Student: The target is General stress protein 26 from Cohnella: MSDLEKKLTETIGKYKFGAFATVHDGQPSLRYMRVFNDGLTILLATHRDTHKVDELKANPKASLLLGLEGRIWPGEIVEVQGEVAISTDEELKSEVWKGYFEKWLDGPQDPDYVILKLAPTLILYTEKDGEQQTWRPS

The starting nanobody, numbered sequentially along its chain, is: EVQLVESGGGLVQPGGSLRLSCAASGFTFSSYFMSWVRQAPGKGLEWIGRITLKSRAKYNPSLQSLVTISRDNSKNTLYLQMNSLRAEDTATYYCARLNVDVPTFDYWGQGTTVTVSS

Predicted starting complex, target first:
């Protein structure tokens, strides 16, 4: 793992929430989501009945913006562009699972519980001083 | 603006039944999970249940035998049917819009009061 990938992994892991964008018939849709990561792969827990899951089935392209957690001015900014695979993998669902999900889901094996795996194709990182770095897969 | 307005509360005798309604406006109701929450006098909030946009309901296990949640997307209305009411079911009943992705209850109604008394 390169120094940039290590730095991005750590930076992404600092933020609990991000703005997640999907596409429906050419129209972007945005919402805040709780964000997890495994390395550079973004993990988002949701319910299969949501519109974003249907949108991603039709068009897997998505974006995530991190760094805006209620601050008056931004610190770091991370933009992730990539494609989403919808996963029902039991081990992954168990690893991401949080106890407070039980108000919406019937446990980590609930068939309605899915993980959105955003595989980055581009990461744009703006440091606090305004310096920018770009990551692309090898 | 998002508005949720509960109605149907009032005085009911023990063993009685009551149906509460929540009229929604200012958002696409059919696209959201919805929830009912109650608060007895002097107590904290107690989650009753939620219903998905596809009308799949899940309940607090302690209340499951008492309640049924339903929705009518054509009328932008959420319902709570309560049966076999007991004095301990006296509370203010709130409907809330559920954002499953944060997750949080991001908008609440003002509540409707149910009193179960002889």

Tutor: All structures and binding outcomes here are computed rather than measured.

Student: The first round is L98W, in the binder's CDR3, where Leu98 rests against target Trp104. Does it make the binder stick better?

Tutor: No, predicted binding is worse. The variant has no reliable pose, so I can only infer that tryptophan is too bulky there. The starting design remains the incumbent.

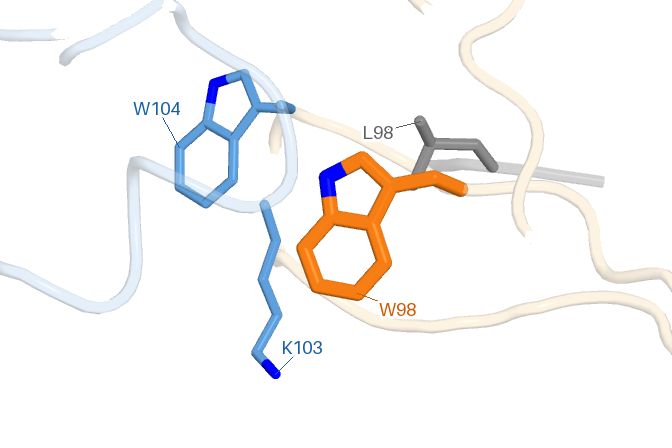
L98W near target Lys103 and Trp104, with the old side chain gray, the new one orange and target residues blue. The close-ups each come from a single predicted structure, whose polar contacts are dashed; only those that persist from model to model count as bonds in the text.

Student: Next come R56F and K58A in CDR2. Arg56 forms salt bridges with target Asp49 and Asp112, close to the like-charged Arg48. Lys58 pairs with target Asp106 and hydrogen-bonds to the Glu102 backbone. Is this variant stronger than the incumbent?

Tutor: No, it is predicted to be weaker, and its placement is uncertain. Removing positive charges from an acidic patch probably hurts, though neither edit can be blamed alone.

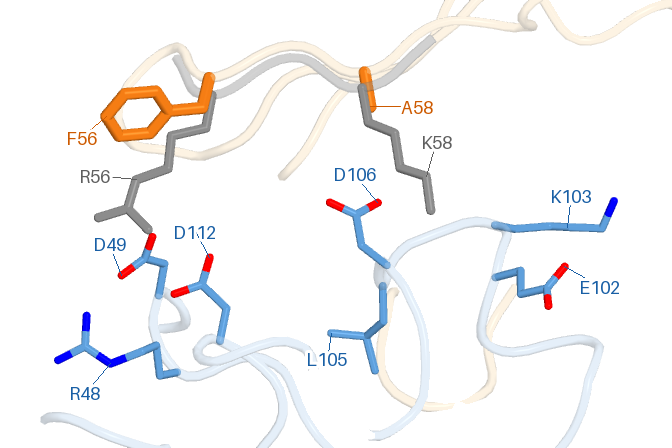
R56F and K58A among target Arg48, Asp49, Glu102, Asp106 and Asp112.

Student: Explain what K58R with T104G does. Lys58 has those same contacts, and Thr104 in CDR3 has no steady partner.

Tutor: The pair enhances predicted binding and becomes the incumbent. Arg58 keeps the salt bridge to target Asp106 but not the Glu102 bond. Gly104 grazes target Lys103, while binder Pro103 leaves target Trp104. Arginine may suit the acidic loop, or glycine may let CDR3 settle; their effects cannot be separated.

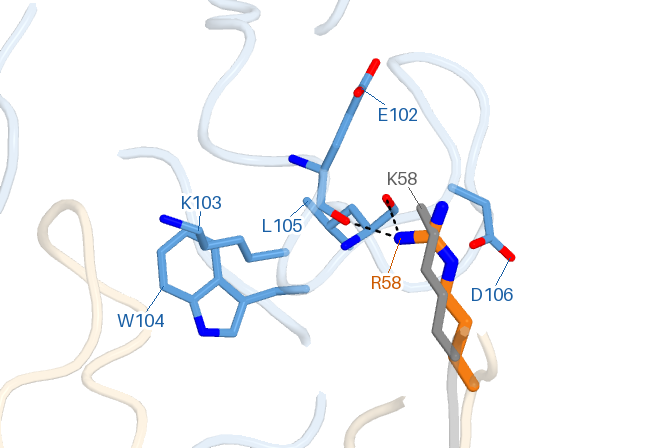
K58R beside the target stretch from Glu102 to Asp106.

Student: Asp101 in CDR3 touches target Met33, hydrogen-bonds to Thr46 and forms a salt bridge with Lys52. Does the D101L variant hold on more tightly?

Tutor: Seemingly not; its modelled grip loosens. Leucine nestles against target Ala45, Thr46, Phe101, Trp104 and Leu105, with a backbone hydrogen bond to Tyr100. But the aspartate's polar links vanish, and binder Ser31 and Thr52 lose their bonds to target His51 and Asp49. Greasy contact apparently cannot repay those losses.

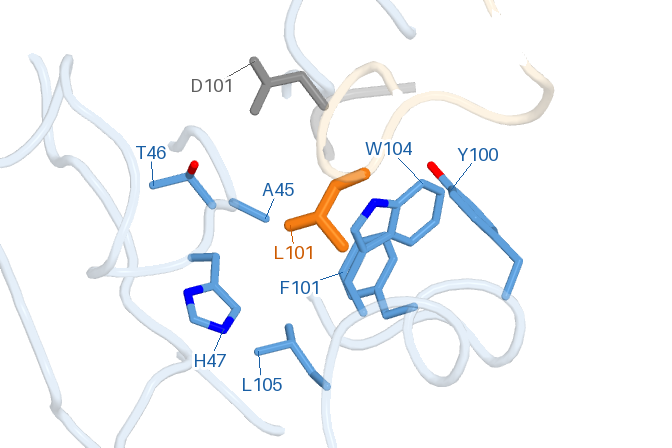
D101L amid target Ala45, Thr46, Tyr100, Phe101, Trp104 and Leu105.

Student: D101R replaces that same partner of target Lys52. Should I worry that it might wreck binding?

Tutor: Yes, binding is predicted to worsen greatly, with no dependable pose. Arginine probably turns attraction to Lys52 into repulsion, and it needs more room.

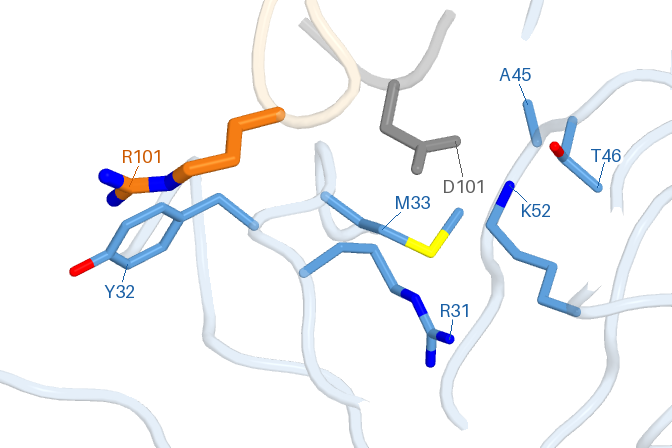
D101R laid onto the earlier design's pose, near target Met33, Thr46 and Lys52.

Student: Val100 in CDR3 leans on target Trp104. How does V100S look for binding?

Tutor: Poor; computed binding deteriorates. The new contacts are uncertain, but a small polar serine would probably cover the tryptophan ring less well.

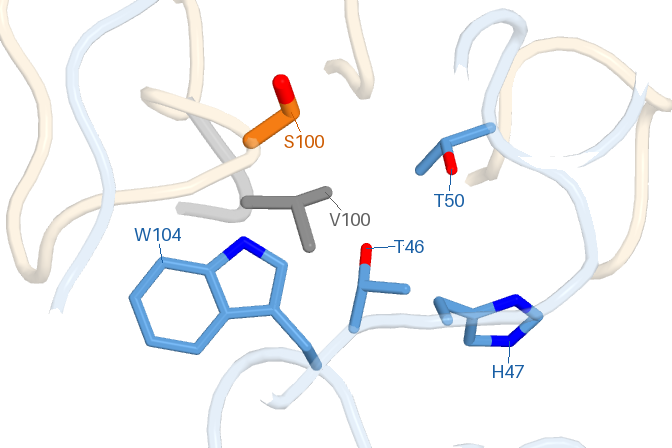
V100S with target Thr46, His47, Thr50 and Trp104.

Student: In CDR2, Arg50 hydrogen-bonds to the backbone of target Trp104, and Leu53 lies against target Thr50 and His51. Do R50E and L53T together make the binder stick better?

Tutor: No, they make predicted binding worse and leave the pose unresolved. Glutamate's side chain cannot donate that hydrogen bond, and threonine offers less nonpolar surface. Either could be responsible.

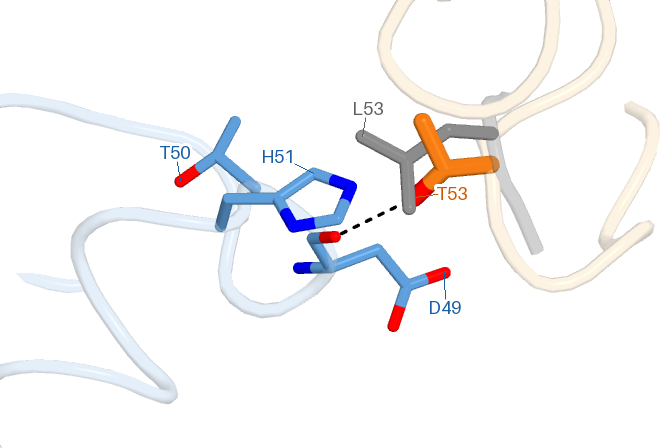
L53T next to target Asp49, Thr50 and His51.

Student: This round returns to binder Leu98, against target Trp104. Is the L98I variant stronger than the incumbent?

Tutor: No, it is predicted to be about equivalent, so leucine stays. Ile98 only brushes target Lys103 and Trp104, while binder Phe105 gains contact with Lys103. The position seems to tolerate a similarly sized side chain better than tryptophan.

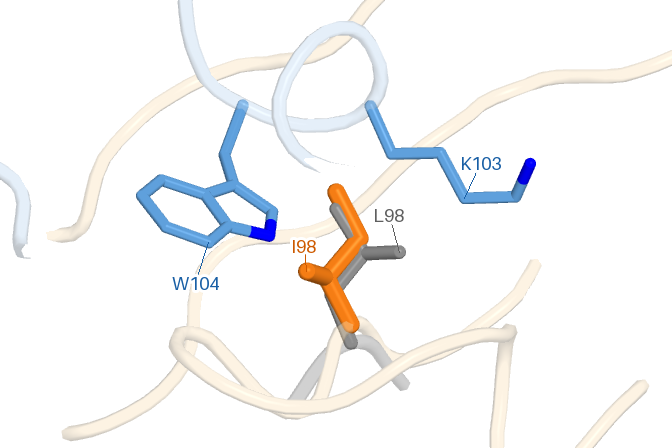
L98I alongside target Lys103 and Trp104.

Student: Explain what F33M with R56N does. Phe33 in CDR1 contacts target His47, Asp49, Thr50 and Trp104, and binder Arg56 bridges to target Asp49 and Asp112.

Tutor: The pair impairs predicted binding, and no trustworthy pose emerges. Losing the flat ring, the positive charge or both could explain it.

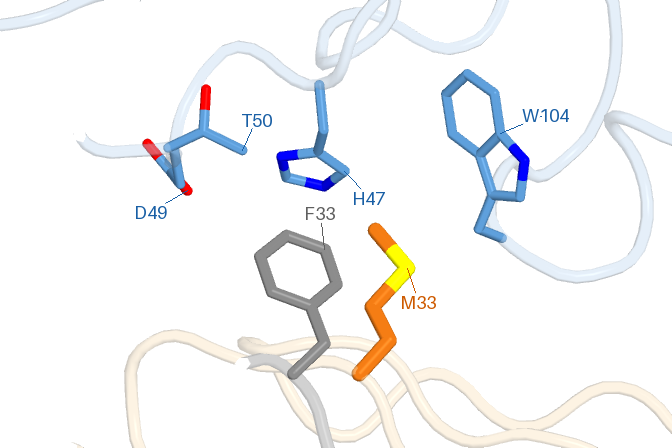
F33M facing target His47, Asp49, Thr50 and Trp104.

Student: Binder Arg50 bonds to the backbone of target Trp104, and Val100 presses on that same residue. Does a variant with R50E and V100L hold on more tightly?

Tutor: Seemingly not; its modelled grip loosens sharply, and its contacts cannot be assigned. Glutamate may be repelled by target Asp106, and leucine may fit badly, but neither edit is tested alone.

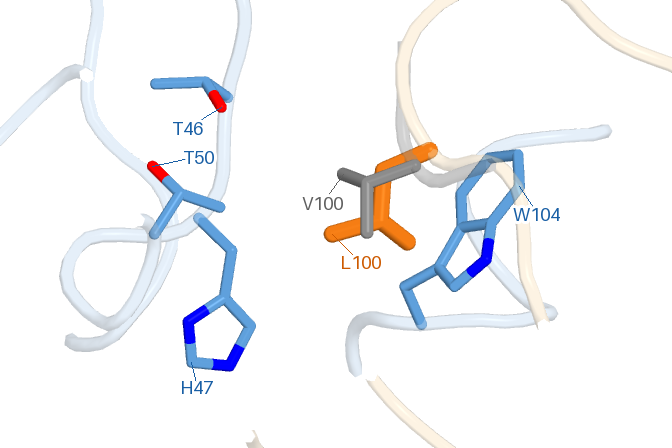
V100L near target Thr46, His47, Thr50 and Trp104.

Student: V100I also changes the binder's valine on target Trp104. Should I worry about binding?

Tutor: No, it is predicted to enhance binding greatly, and it joins the incumbent. Ile100 still rests on Trp104. Elsewhere, binder Arg50 gains a salt bridge to target Asp106, Val102 meets target Met33, and Gly104 makes a backbone hydrogen bond to target Lys103. Isoleucine keeps valine's branching near the backbone and adds a carbon, which may seat the whole loop better.

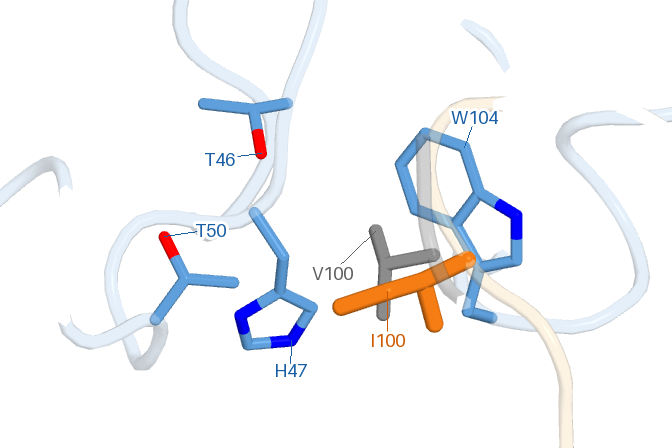
V100I beside target Thr46, His47, Thr50 and Trp104.

Student: Ser31 in CDR1 hydrogen-bonds to target His51. How does S31D look?

Tutor: Poor; predicted binding deteriorates. Asp31 keeps the bond and presses against His51, and binder Ile100 reaches target Thr50. However, binder Arg50 loses its bridge to target Asp106, Asp101 its bond to target Thr46, and the binder's own Asp106 its bridge to target Lys103. A local gain may shift the binder at the expense of distant links.

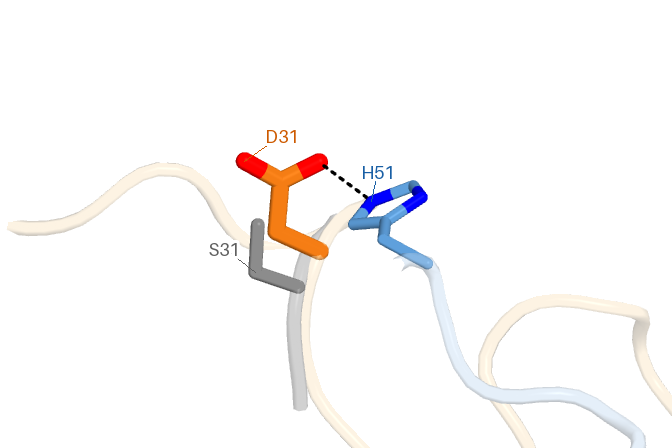
S31D with target His51.

Student: Pro103 in CDR3 sits against target Phe17 and Tyr100. Does P103M make the binder stick better?

Tutor: No, predicted binding is far worse, without a credible pose. Proline's ring restricts the backbone, and flexible methionine may fail to hold the loop's shape.

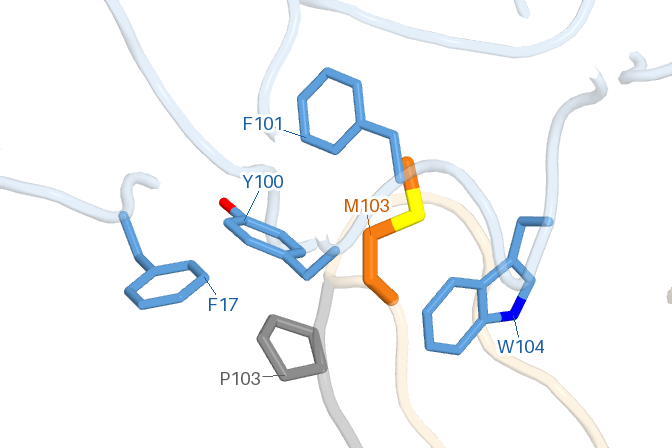
P103M among target Phe17, Tyr100, Phe101 and Trp104.

Student: P103I replaces the same proline on target Phe17 and Tyr100. Is that variant stronger than the incumbent?

Tutor: No, it is computed to be much weaker. Ile103 merely skims target Trp104. Binder Phe33 and Arg50 lose their packing on that tryptophan, and Arg50 loses its bridge to target Asp106. Being hydrophobic seems insufficient here.

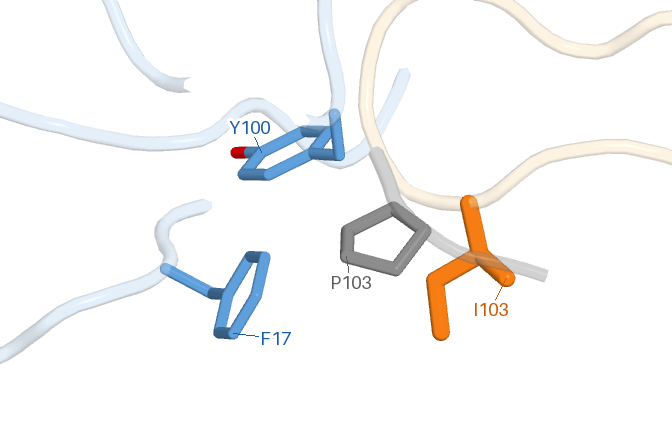
P103I near target Phe17 and Tyr100.

Student: Phe105 in CDR3 has no lasting contact with the target. Explain what F105S does.

Tutor: It enhances predicted binding and is carried into the incumbent. Ser105 has no steady partner either, so the contacts do not explain the gain.

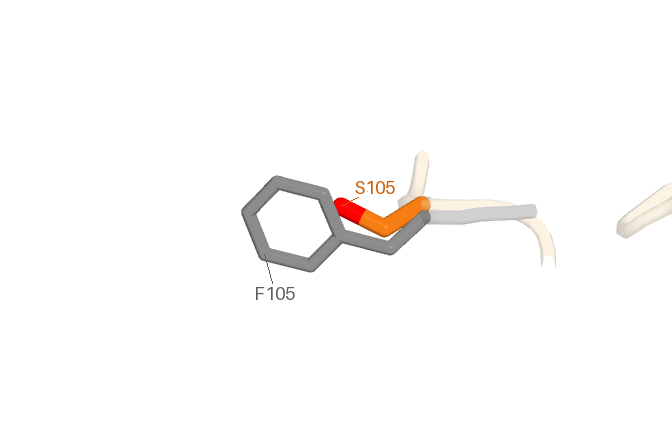
F105S, with no target residue close enough to be drawn.

Student: Binder Arg50 now touches target Trp104 and Leu105, bonds to the Trp104 backbone and pairs with Asp106. Val102 in CDR3 lies on target Phe17, Tyr32 and Met33. Does a variant with R50W and V102Y hold on more tightly?

Tutor: Seemingly not; its predicted grip loosens. Trp50 spreads along target Lys103 to Asp106 and keeps the backbone bond, but has no salt bridge. Tyr102 retains target Phe17 and Tyr32 but loses Met33. Binder Ile100 and Asp101 pick up target Thr50 and Arg31 respectively, yet CDR3 loses hydrogen bonds to target Thr46, Tyr100 and Lys103. Either larger ring may displace the loop.

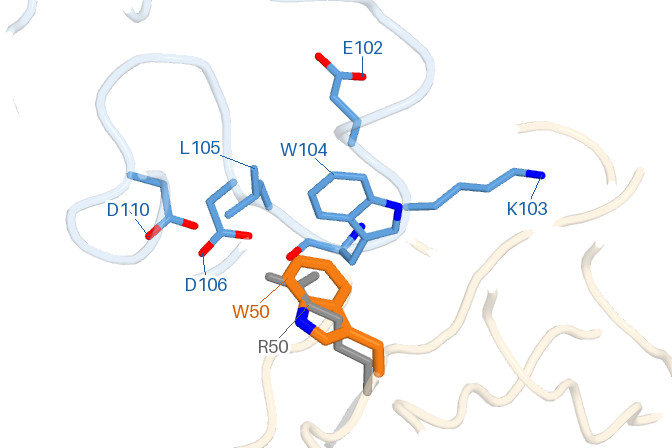
R50W beside target Lys103, Trp104, Leu105 and Asp106.

Student: P103A changes the binder's proline against target Phe17 and Tyr100. Should I worry about this edit?

Tutor: Yes, binding is predicted to worsen greatly. Ala103 contacts target Trp104 instead, and binder Ile100 gains target Thr50. Binder Arg50 loses its packing on target Trp104 and Leu105 and its bridge to Asp106. Small, branched and flexible replacements all fare badly, suggesting that proline's own geometry matters.

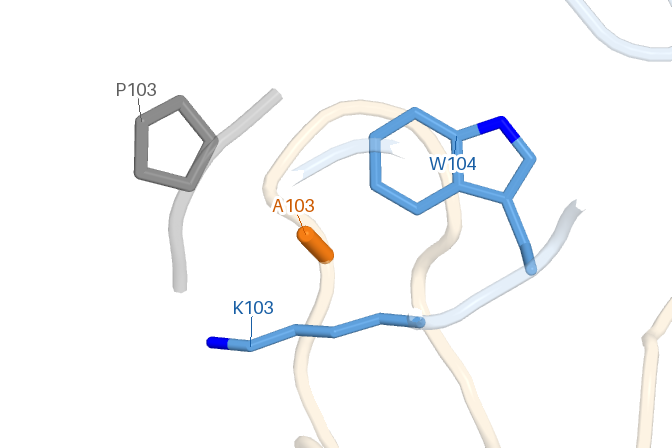
P103A with the old binder laid onto the new pose, near target Lys103 and Trp104.

Student: Which design comes out best overall?

Tutor: The one carrying K58R, V100I, T104G and F105S. It is predicted to bind far better than the start, with a confidently modelled interface: EVQLVESGGGLVQPGGSLRLSCAASGFTFSSYFMSWVRQAPGKGLEWIGRITLKSRARYNPSLQSLVTISRDNSKNTLYLQMNSLRAEDTATYYCARLNIDVPGSDYWGQGTTVTVSS

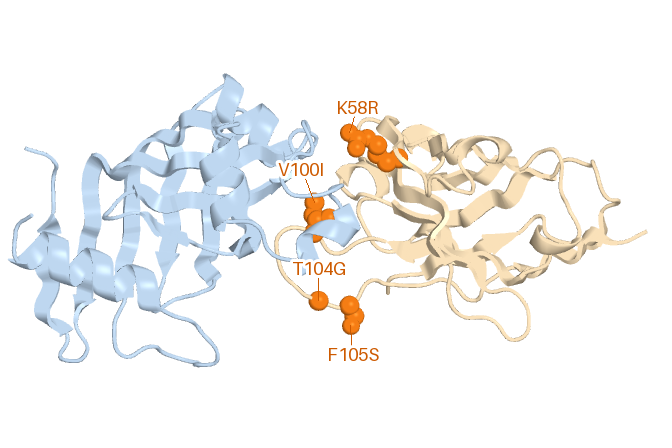
The final complex, with the target pale blue, the binder pale orange and side chains that differ from the start as orange spheres.

Student: So what does this target want from a binder?

Tutor: The predictions favor a closely fitted CDR3: isoleucine at 100 on target Trp104, aspartate at 101 for target Thr46 and Lys52, and proline at 103 against target Phe17 and Tyr100. Between them, a compact Val102 covers target Phe17, Tyr32 and Met33. Gly104 offers a backbone bond to target Lys103, though its benefit is never isolated, and serine is preferred to phenylalanine at 105 for unclear reasons.

They also favor a positive CDR2, with Arg50, Lys54, Arg56 and Arg58 facing the target's aspartates at 49, 54, 106, 110 and 112, although the evidence comes from contacts and paired edits. In CDR1, the favored design keeps a neutral Ser31 for target His51 and an aromatic Phe33 against target His47, Thr50 and Trp104.

On these predictions, avoid replacing binder Pro103 or Asp101, stripping positive charge from CDR2, or placing tryptophan at 98, serine at 100 or aspartate at 31. Be wary, too, of extra packing that costs existing salt bridges and hydrogen bonds.